# Fitting an antibody to a WGR domain

A β-sheet poses an awkward chemical problem for a binder: its greasy side chains lie among polar and charged groups, and covering the former can strip water from the latter. The site on this WGR domain-containing protein from Flavobacterium was such a mixture, with valines, threonines, a tyrosine and a lysine on the strands, and acidic residues around them.

Target sequence: MRYETAAFNLSSYYKPEIKAEEGEPILLTYKDDKSDKFWQVVQDGTTLYITYGKTGTAGQKNVKTFDSLQKAEKERDKLINEKLGKGYMRAN

Starting antibody Fv: VH: QITLKESGPTLVKPTQTLTLTCTFSGFSPGFGWVKDSWIRQPPGKALEWLALIFNDDEKSNNPSLKSRLTVTKDTSKNQVVLTMTNMDPVDTATYYCARKIFEEKSDYWGQGTLVTVSS VL: DIQMTQSPSSLSTSVGDRVTITCRASQGIRNFLAWYQQKPGKAPKLLIYEASKLQSGVASRFSGSGSGTDFTFTISSLQPEDVATYFCQQRLRDERTFGQGTKLEIK

Predicted complex (target, then binder):
Amino acid sequence: MRYETAAFNLSSYYKPEIKAEEGEPILLTYKDDKSDKFWQVVQDGTTLYITYGKTGTAGQKNVKTFDSLQKAEKERDKLINEKLGKGYMRAN
Amino acid sequence: QITLKESGPTLVKPTQTLTLTCTFSGFSPGFGWVKDSWIRQPPGKALEWLALIFNDDEKSNNPSLKSRLTVTKDTSKNQVVLTMTNMDPVDTATYYCARKIFEEKSDYWGQGTLVTVSS
Amino acid sequence: DIQMTQSPSSLSTSVGDRVTITCRASQGIRNFLAWYQQKPGKAPKLLIYEASKLQSGVASRFSGSGSGTDFTFTISSLQPEDVATYFCQQRLRDERTFGQGTKLEIK
Repeated sequence: MRYETAAFNLSSYYKPEIKAEEGEPILLTYKDDKSDKFWQVVQDGTTLYITYGKTGTAGQKNVKTFDSLQKAEKERDKLINEKLGKGYMRAN
Repeated sequence: QITLKESGPTLVKPTQTLTLTCTFSGFSPGFGWVKDSWIRQPPGKALEWLALIFNDDEKSNNPSLKSRLTVTKDTSKNQVVLTMTNMDPVDTATYYCARKIFEEKSDYWGQGTLVTVSS
Repeated sequence: DIQMTQSPSSLSTSVGDRVTITCRASQGIRNFLAWYQQKPGKAPKLLIYEASKLQSGVASRFSGSGSGTDFTFTISSLQPEDVATYFCQQRLRDERTFGQGTKLEIK
């Protein structure tokens, strides 16, 4: 749908400006009648720390390492946009 | 409060395998991002990073030491273990373990253990 | 590998003097730089992280500045207890590399 595509692209288009704070978590949440879950990423240099799971739990952990800042930032932004496209919303 | 203590032999002979254990106390399990590292310092020289391991078992070894290094962890004992094969007198150094906790922006070091490699 | 080069190798000065130590990275590391103090027989102690941020519990006479490749560590007024070796560490990559150190002594 054109409206959803435009909204998704606008959200993706405006989200890159939020990366200004190194080391600060980006927390996304999804909540409906059946689900209450979170997804978090934080970047430390060339490493991404990802945590996700049911809201209120410690969640699962996944570390991704890269050989450059640019590769880490690109993957971080890609993952964030994928979650936003699935209906997650920024909680922080 | 986090404390780290290195343990293992203080004297090894050339060609022997060194095994060092770092024991952590005061760690709050299950939360936070943790990176554990082994670093050594030859007498009077710069610090040299050896190996690291993350919460999710991702690992990395200093490529200059290649396959001589193995790092493992035993979560039930709150321990990280370094194994270094084929020791040589040039490997004489103080060996440290260190823990970085990302959320605290904290860096904790053990007191270090001097390992002498001598015939 | 990201090489870290410190200057000077050693420094001898008087109580109350301003001390300046520099560190240069072989490639840009933005602000991913730390400064440590190491006293004889002791483990290193973190003083400064992210190039300029003072670690909790560290005296305010210690400071850091710089970004990219050129970094400076300063002690505004040297105290007797500051006799130690000081070194920088890049924190851009997990394969940390360290400067060779600057031995600081009092005349």

Every structure and effect on binding described here came from computation, not experiment. Numbering is sequential along each chain; antibody residues are marked VH or VL, and the rest belong to the target. Each mutant was made from, and compared with, the working design, meaning the best so far.

## The strand face and VH CDR1

VH Trp33→Tyr replaced a ring that lay against Tyr49, Ile50, Lys61, Asn62 and Val63 and hydrogen-bonded to Thr51. The mutant was predicted to bind worse. It could not be placed reliably, but a smaller phenol probably could not reproduce both the indole's reach and its hydrogen bond.

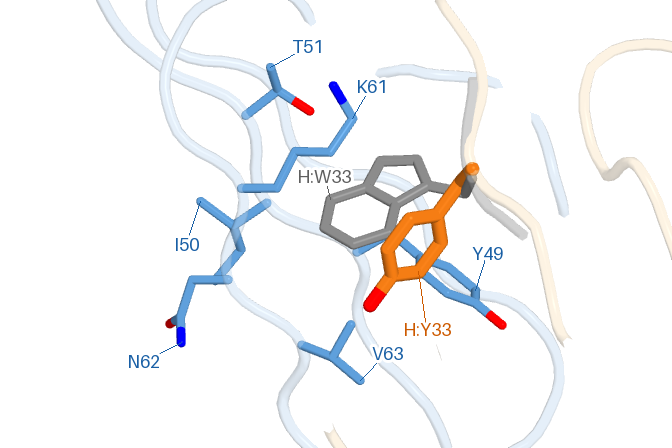
VH Trp33→Tyr is overlaid on the earlier pose, with the old side chain gray, the new one orange, and target residues including Tyr49, Thr51 and Val63 blue. Dashes in these pictures mark polar contacts in a single prediction; the text follows the consensus of the predictions, so the two can differ.

VH Gly30→Leu and VH Gly32→Glu came together; the first glycine had no lasting contact, and the second only grazed Lys61. Computed binding hardly moved, and the glycines stayed. Neither new side chain engaged the target appreciably. Nearby, VH Phe31 gained a backbone hydrogen bond to Lys61 while VH Trp33 lost touch with Ile50, changes that may have cancelled.

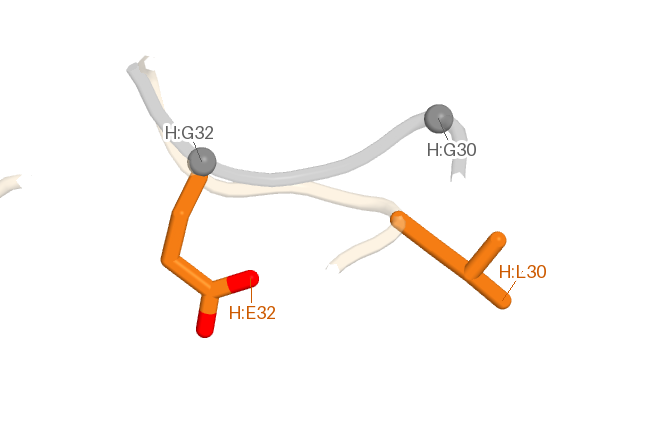
VH Gly30→Leu and VH Gly32→Glu are shown, with no target residue near enough to draw.

## The VL side, from helix to strands

VL Arg93→Ser shortened a side chain that rested against Asp67. This mutant came out behind in the prediction. With no dependable structure, the reason remained an inference: serine may have been too short to stand in for arginine beside this loop.

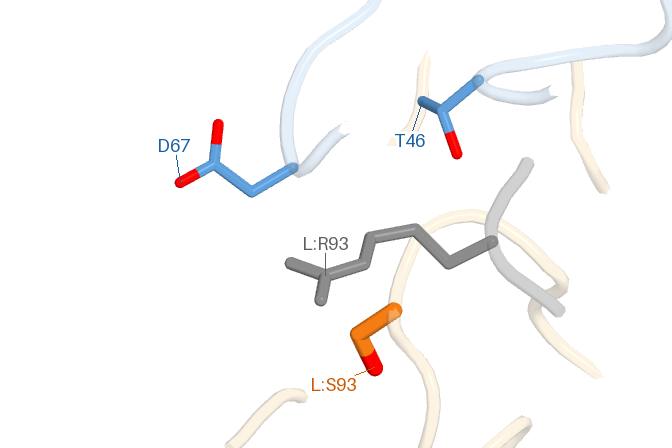
VL Arg93→Ser is overlaid on the earlier pose beside Thr46 and Asp67.

VL Arg30→Lys altered a residue that leaned on Leu69 and formed a salt bridge with Glu73, both in the target's helix. Computed binding went down, and the mutant's placement was uncertain. Since the charge was conserved, arginine's longer reach or broad guanidinium group probably mattered.

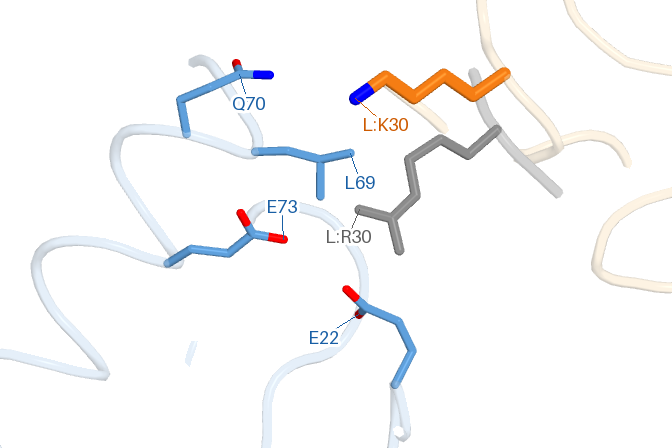
VL Arg30→Lys is overlaid on the earlier pose near Glu22, Leu69, Gln70 and Glu73.

VL Asp94→Ser changed the hydrogen-bond partner of Thr47. The prediction was about level, so aspartate remained. Serine made the same bond, suggesting that Thr47 did not need a charged partner. Elsewhere, the salt bridge from VH Lys100 to Asp44 disappeared without evident net cost.

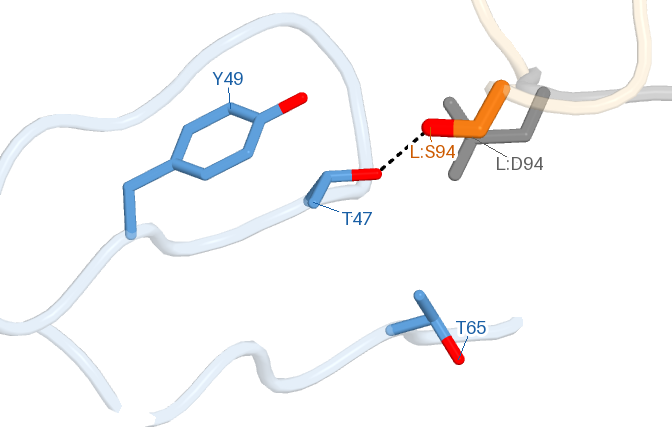
VL Asp94→Ser is shown with Thr47, Tyr49 and Thr65.

VH Trp33→Val was paired with VL Arg93→Tyr, replacing both the ring spread across the strands and the arginine beside Asp67. The pair was predicted to diminish binding, and no trustworthy structure emerged. Losing the indole was a plausible cause, given the earlier tyrosine mutant, but either mutation could have contributed.

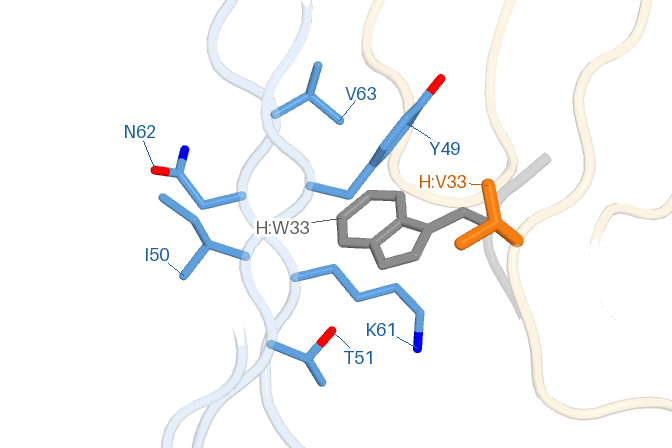
VH Trp33→Val is overlaid on the earlier pose among target residues including Tyr49, Thr51, Lys61 and Val63.

VL Leu92→Trp accompanied VL Arg93→Lys. The leucine had nestled against Thr46 and Leu69 while its backbone hydrogen-bonded to Thr46, and the arginine had touched Asp67. The mutant was predicted to bind worse. Its contacts were unresolved; a bulky indole might have disturbed the backbone pairing, although lysine's share was unknown.

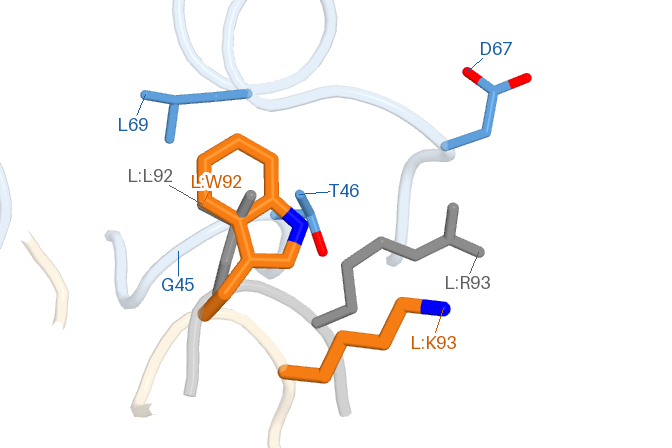
VL Leu92→Trp and VL Arg93→Lys are shown with Gly45, Thr46, Asp67 and Leu69.

## Around Asp44, Asp67 and Val63

VH Phe102→Ile, in CDR3, removed a ring that contacted Gly23, Val42, Asp44 and Tyr49. The mutant came out ahead in the prediction and became the working design. Isoleucine touched only Val42 and Tyr49, while VL Arg96 gained a salt bridge to Asp44. A smaller aliphatic group may have preserved the useful hydrophobic contact while letting that carboxylate reach a charged partner.

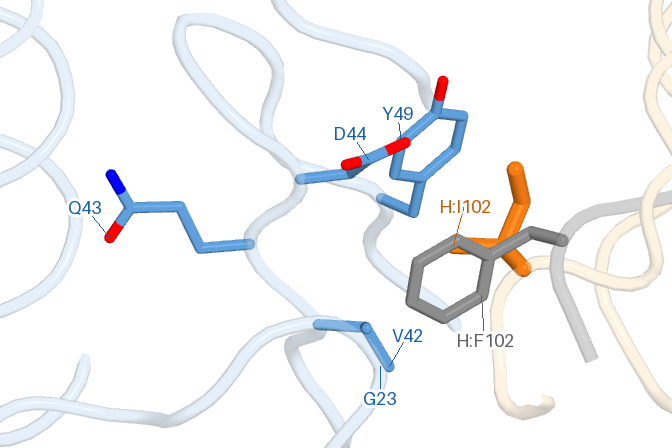
VH Phe102→Ile is shown with Gly23, Val42, Asp44 and Tyr49.

VL Arg93→Gln removed the charge from a residue that now both touched Asp67 and hydrogen-bonded to its backbone. Computed binding was essentially unchanged, and arginine was retained. Glutamine merely brushed Thr46, so the Asp67 contacts appeared dispensable here. A long polar side chain might have sufficed where serine had not, though the two were tested in different working designs.

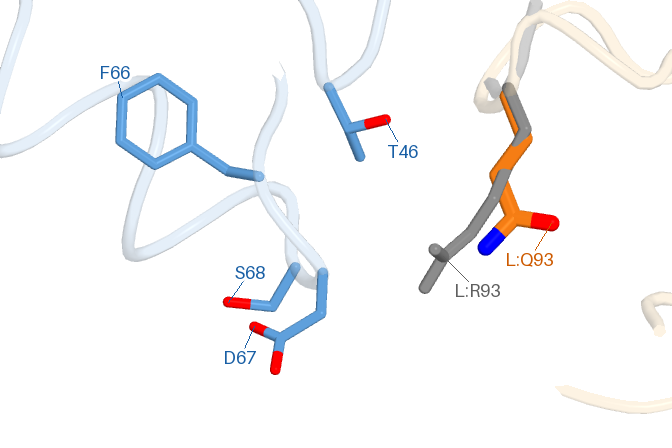
VL Arg93→Gln is shown with Thr46, Phe66, Asp67 and Ser68.

VH Glu58→Gln, in CDR2, put an amide in place of a carboxylate lying against Val63. The mutation was predicted to boost binding and was carried forward. Glutamine kept that contact and added hydrogen bonds to Asn62 and the Val63 backbone. An amide can donate hydrogen bonds, unlike a carboxylate, and costs less to remove from water; either property could have helped.

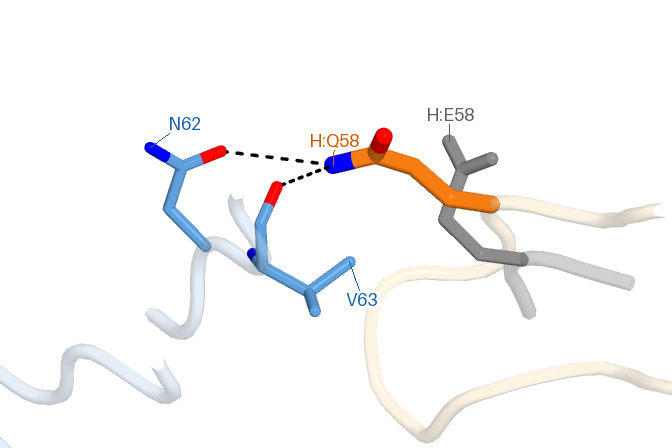
VH Glu58→Gln is shown with Asn62 and Val63.

VL Leu92→Arg and VL Arg93→Tyr together replaced the leucine against Thr46 and Leu69 and the arginine at Asp67. Computed binding went down sharply. No reliable arrangement was found, but placing a charge beside Leu69 may have been costly. The tyrosine was also suspect, since both mutants containing it fell behind, and neither isolated its effect.

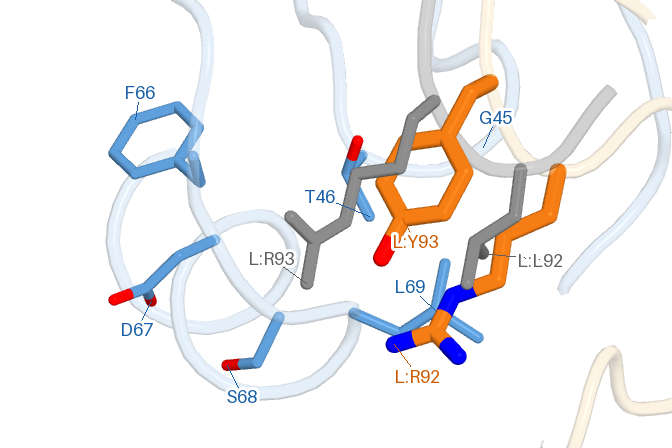
VL Leu92→Arg and VL Arg93→Tyr are shown with target residues including Thr46, Asp67 and Leu69.

## Around Lys61, Tyr49 and Gly45

VH Phe31→Ile changed a residue that, in the working design, lay against Thr57 and Ala58 and made a backbone hydrogen bond to Lys61. The mutant came out about even in the prediction and was not kept. Isoleucine held no persistent contact, which suggested that these interactions contributed little overall.

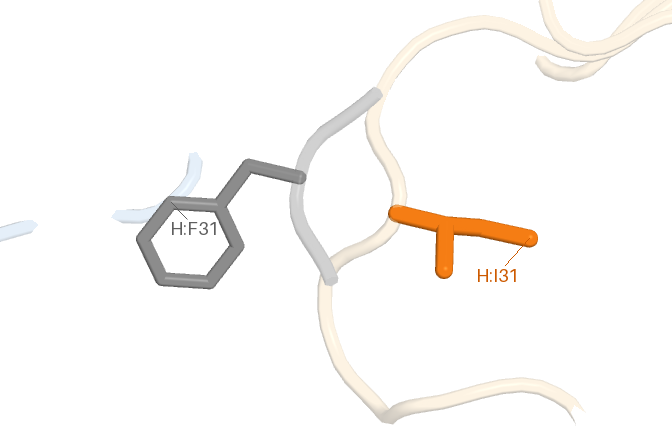
VH Phe31→Ile is shown with the earlier binder overlaid on the new pose and no target residue near enough to draw.

VH Phe54→Tyr added a hydroxyl to the ring covering Tyr49 and Val63. Predicted binding stayed about the same, and phenylalanine remained. Tyrosine covered the same residues, so the ring apparently did the work and the hydroxyl was simply tolerated.

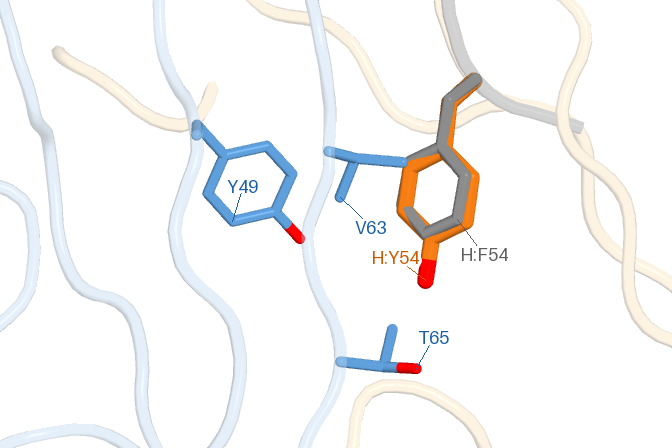
VH Phe54→Tyr is shown with Tyr49, Val63 and Thr65.

VH Ile102→Leu moved the branch point of a side chain that by then touched only Tyr49. The prediction showed no clear difference, so isoleucine stayed. Leucine reached Val42 and Asp44 as well as Tyr49. As with the original phenylalanine, wider contact brought no advantage; modest size and aliphatic character seemed to matter more.

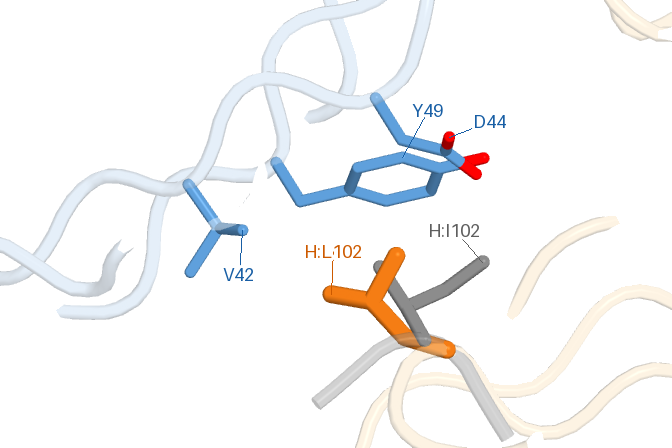
VH Ile102→Leu is shown with Val42, Asp44 and Tyr49.

VH Asn55→Asp was combined with VL Phe32→Tyr. The asparagine had rested on Lys61, and the phenylalanine on Glu22, Gly45 and Leu69. This mutant was predicted to bind far better and became the working design. Aspartate stayed against Lys61 and added a salt bridge to it, while tyrosine kept Gly45 and Leu69 but left Glu22. VH Phe54 also reached Thr65, and VL Asp94 lost a hydrogen bond to Tyr49. The new charge pair offered a plausible explanation, but neither mutation was tested alone.

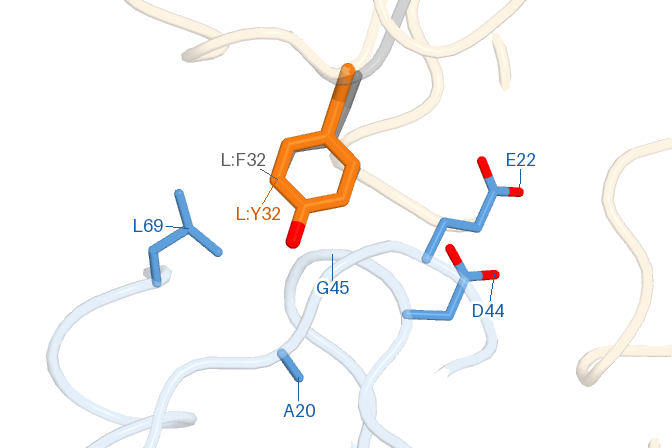
VL Phe32→Tyr is shown with target residues including Glu22, Gly45 and Leu69.

## The whole interface

The best design overall carried VH Asn55→Asp, VH Glu58→Gln, VH Phe102→Ile and VL Phe32→Tyr. It came out far ahead of the start in the prediction, with a confidently modelled interface.

Final sequence: VH: QITLKESGPTLVKPTQTLTLTCTFSGFSPGFGWVKDSWIRQPPGKALEWLALIFDDDQKSNNPSLKSRLTVTKDTSKNQVVLTMTNMDPVDTATYYCARKIIEEKSDYWGQGTLVTVSS VL: DIQMTQSPSSLSTSVGDRVTITCRASQGIRNYLAWYQQKPGKAPKLLIYEASKLQSGVASRFSGSGSGTDFTFTISSLQPEDVATYFCQQRLRDERTFGQGTKLEIK

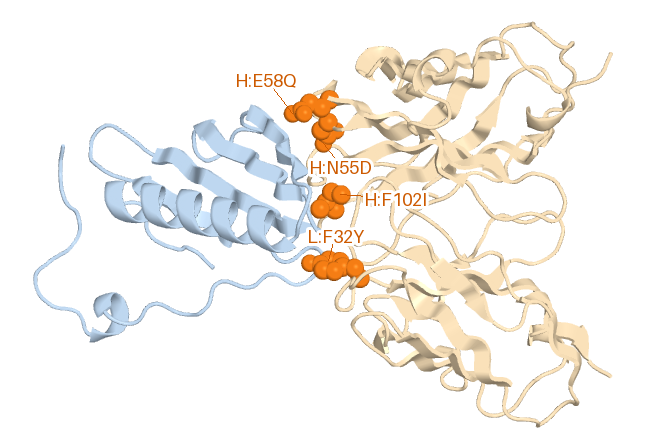
The final complex is shown with the target pale blue, the binder pale orange, and side chains that differ from the start as orange spheres.

On the strands, the predictions favored a broad aromatic cover: VH Trp33 spanning the sheet and bonding to Thr51, with phenylalanine or tyrosine at VH 54 over Tyr49 and Val63. They preferred isoleucine or leucine at VH 102, with VL Arg96 pairing with Asp44 nearby, and a neutral amide at VH 58 beside the Val63 backbone. Aspartate at VH 55, facing Lys61, was favored in combination with tyrosine at VL 32.

Toward the helix, they favored keeping VL Arg30 opposite Glu73 and VL Leu92 against Thr46 and Leu69. Arginine or glutamine served at VL 93, and aspartate or serine at VL 94, while the mutations at VH 30 to 32 made little difference. The predictions argued against shrinking VH Trp33, lysine at VL 30 and serine at VL 93. On the weaker evidence of paired mutations, they also discouraged bulk or positive charge at VL 92 and tyrosine at VL 93.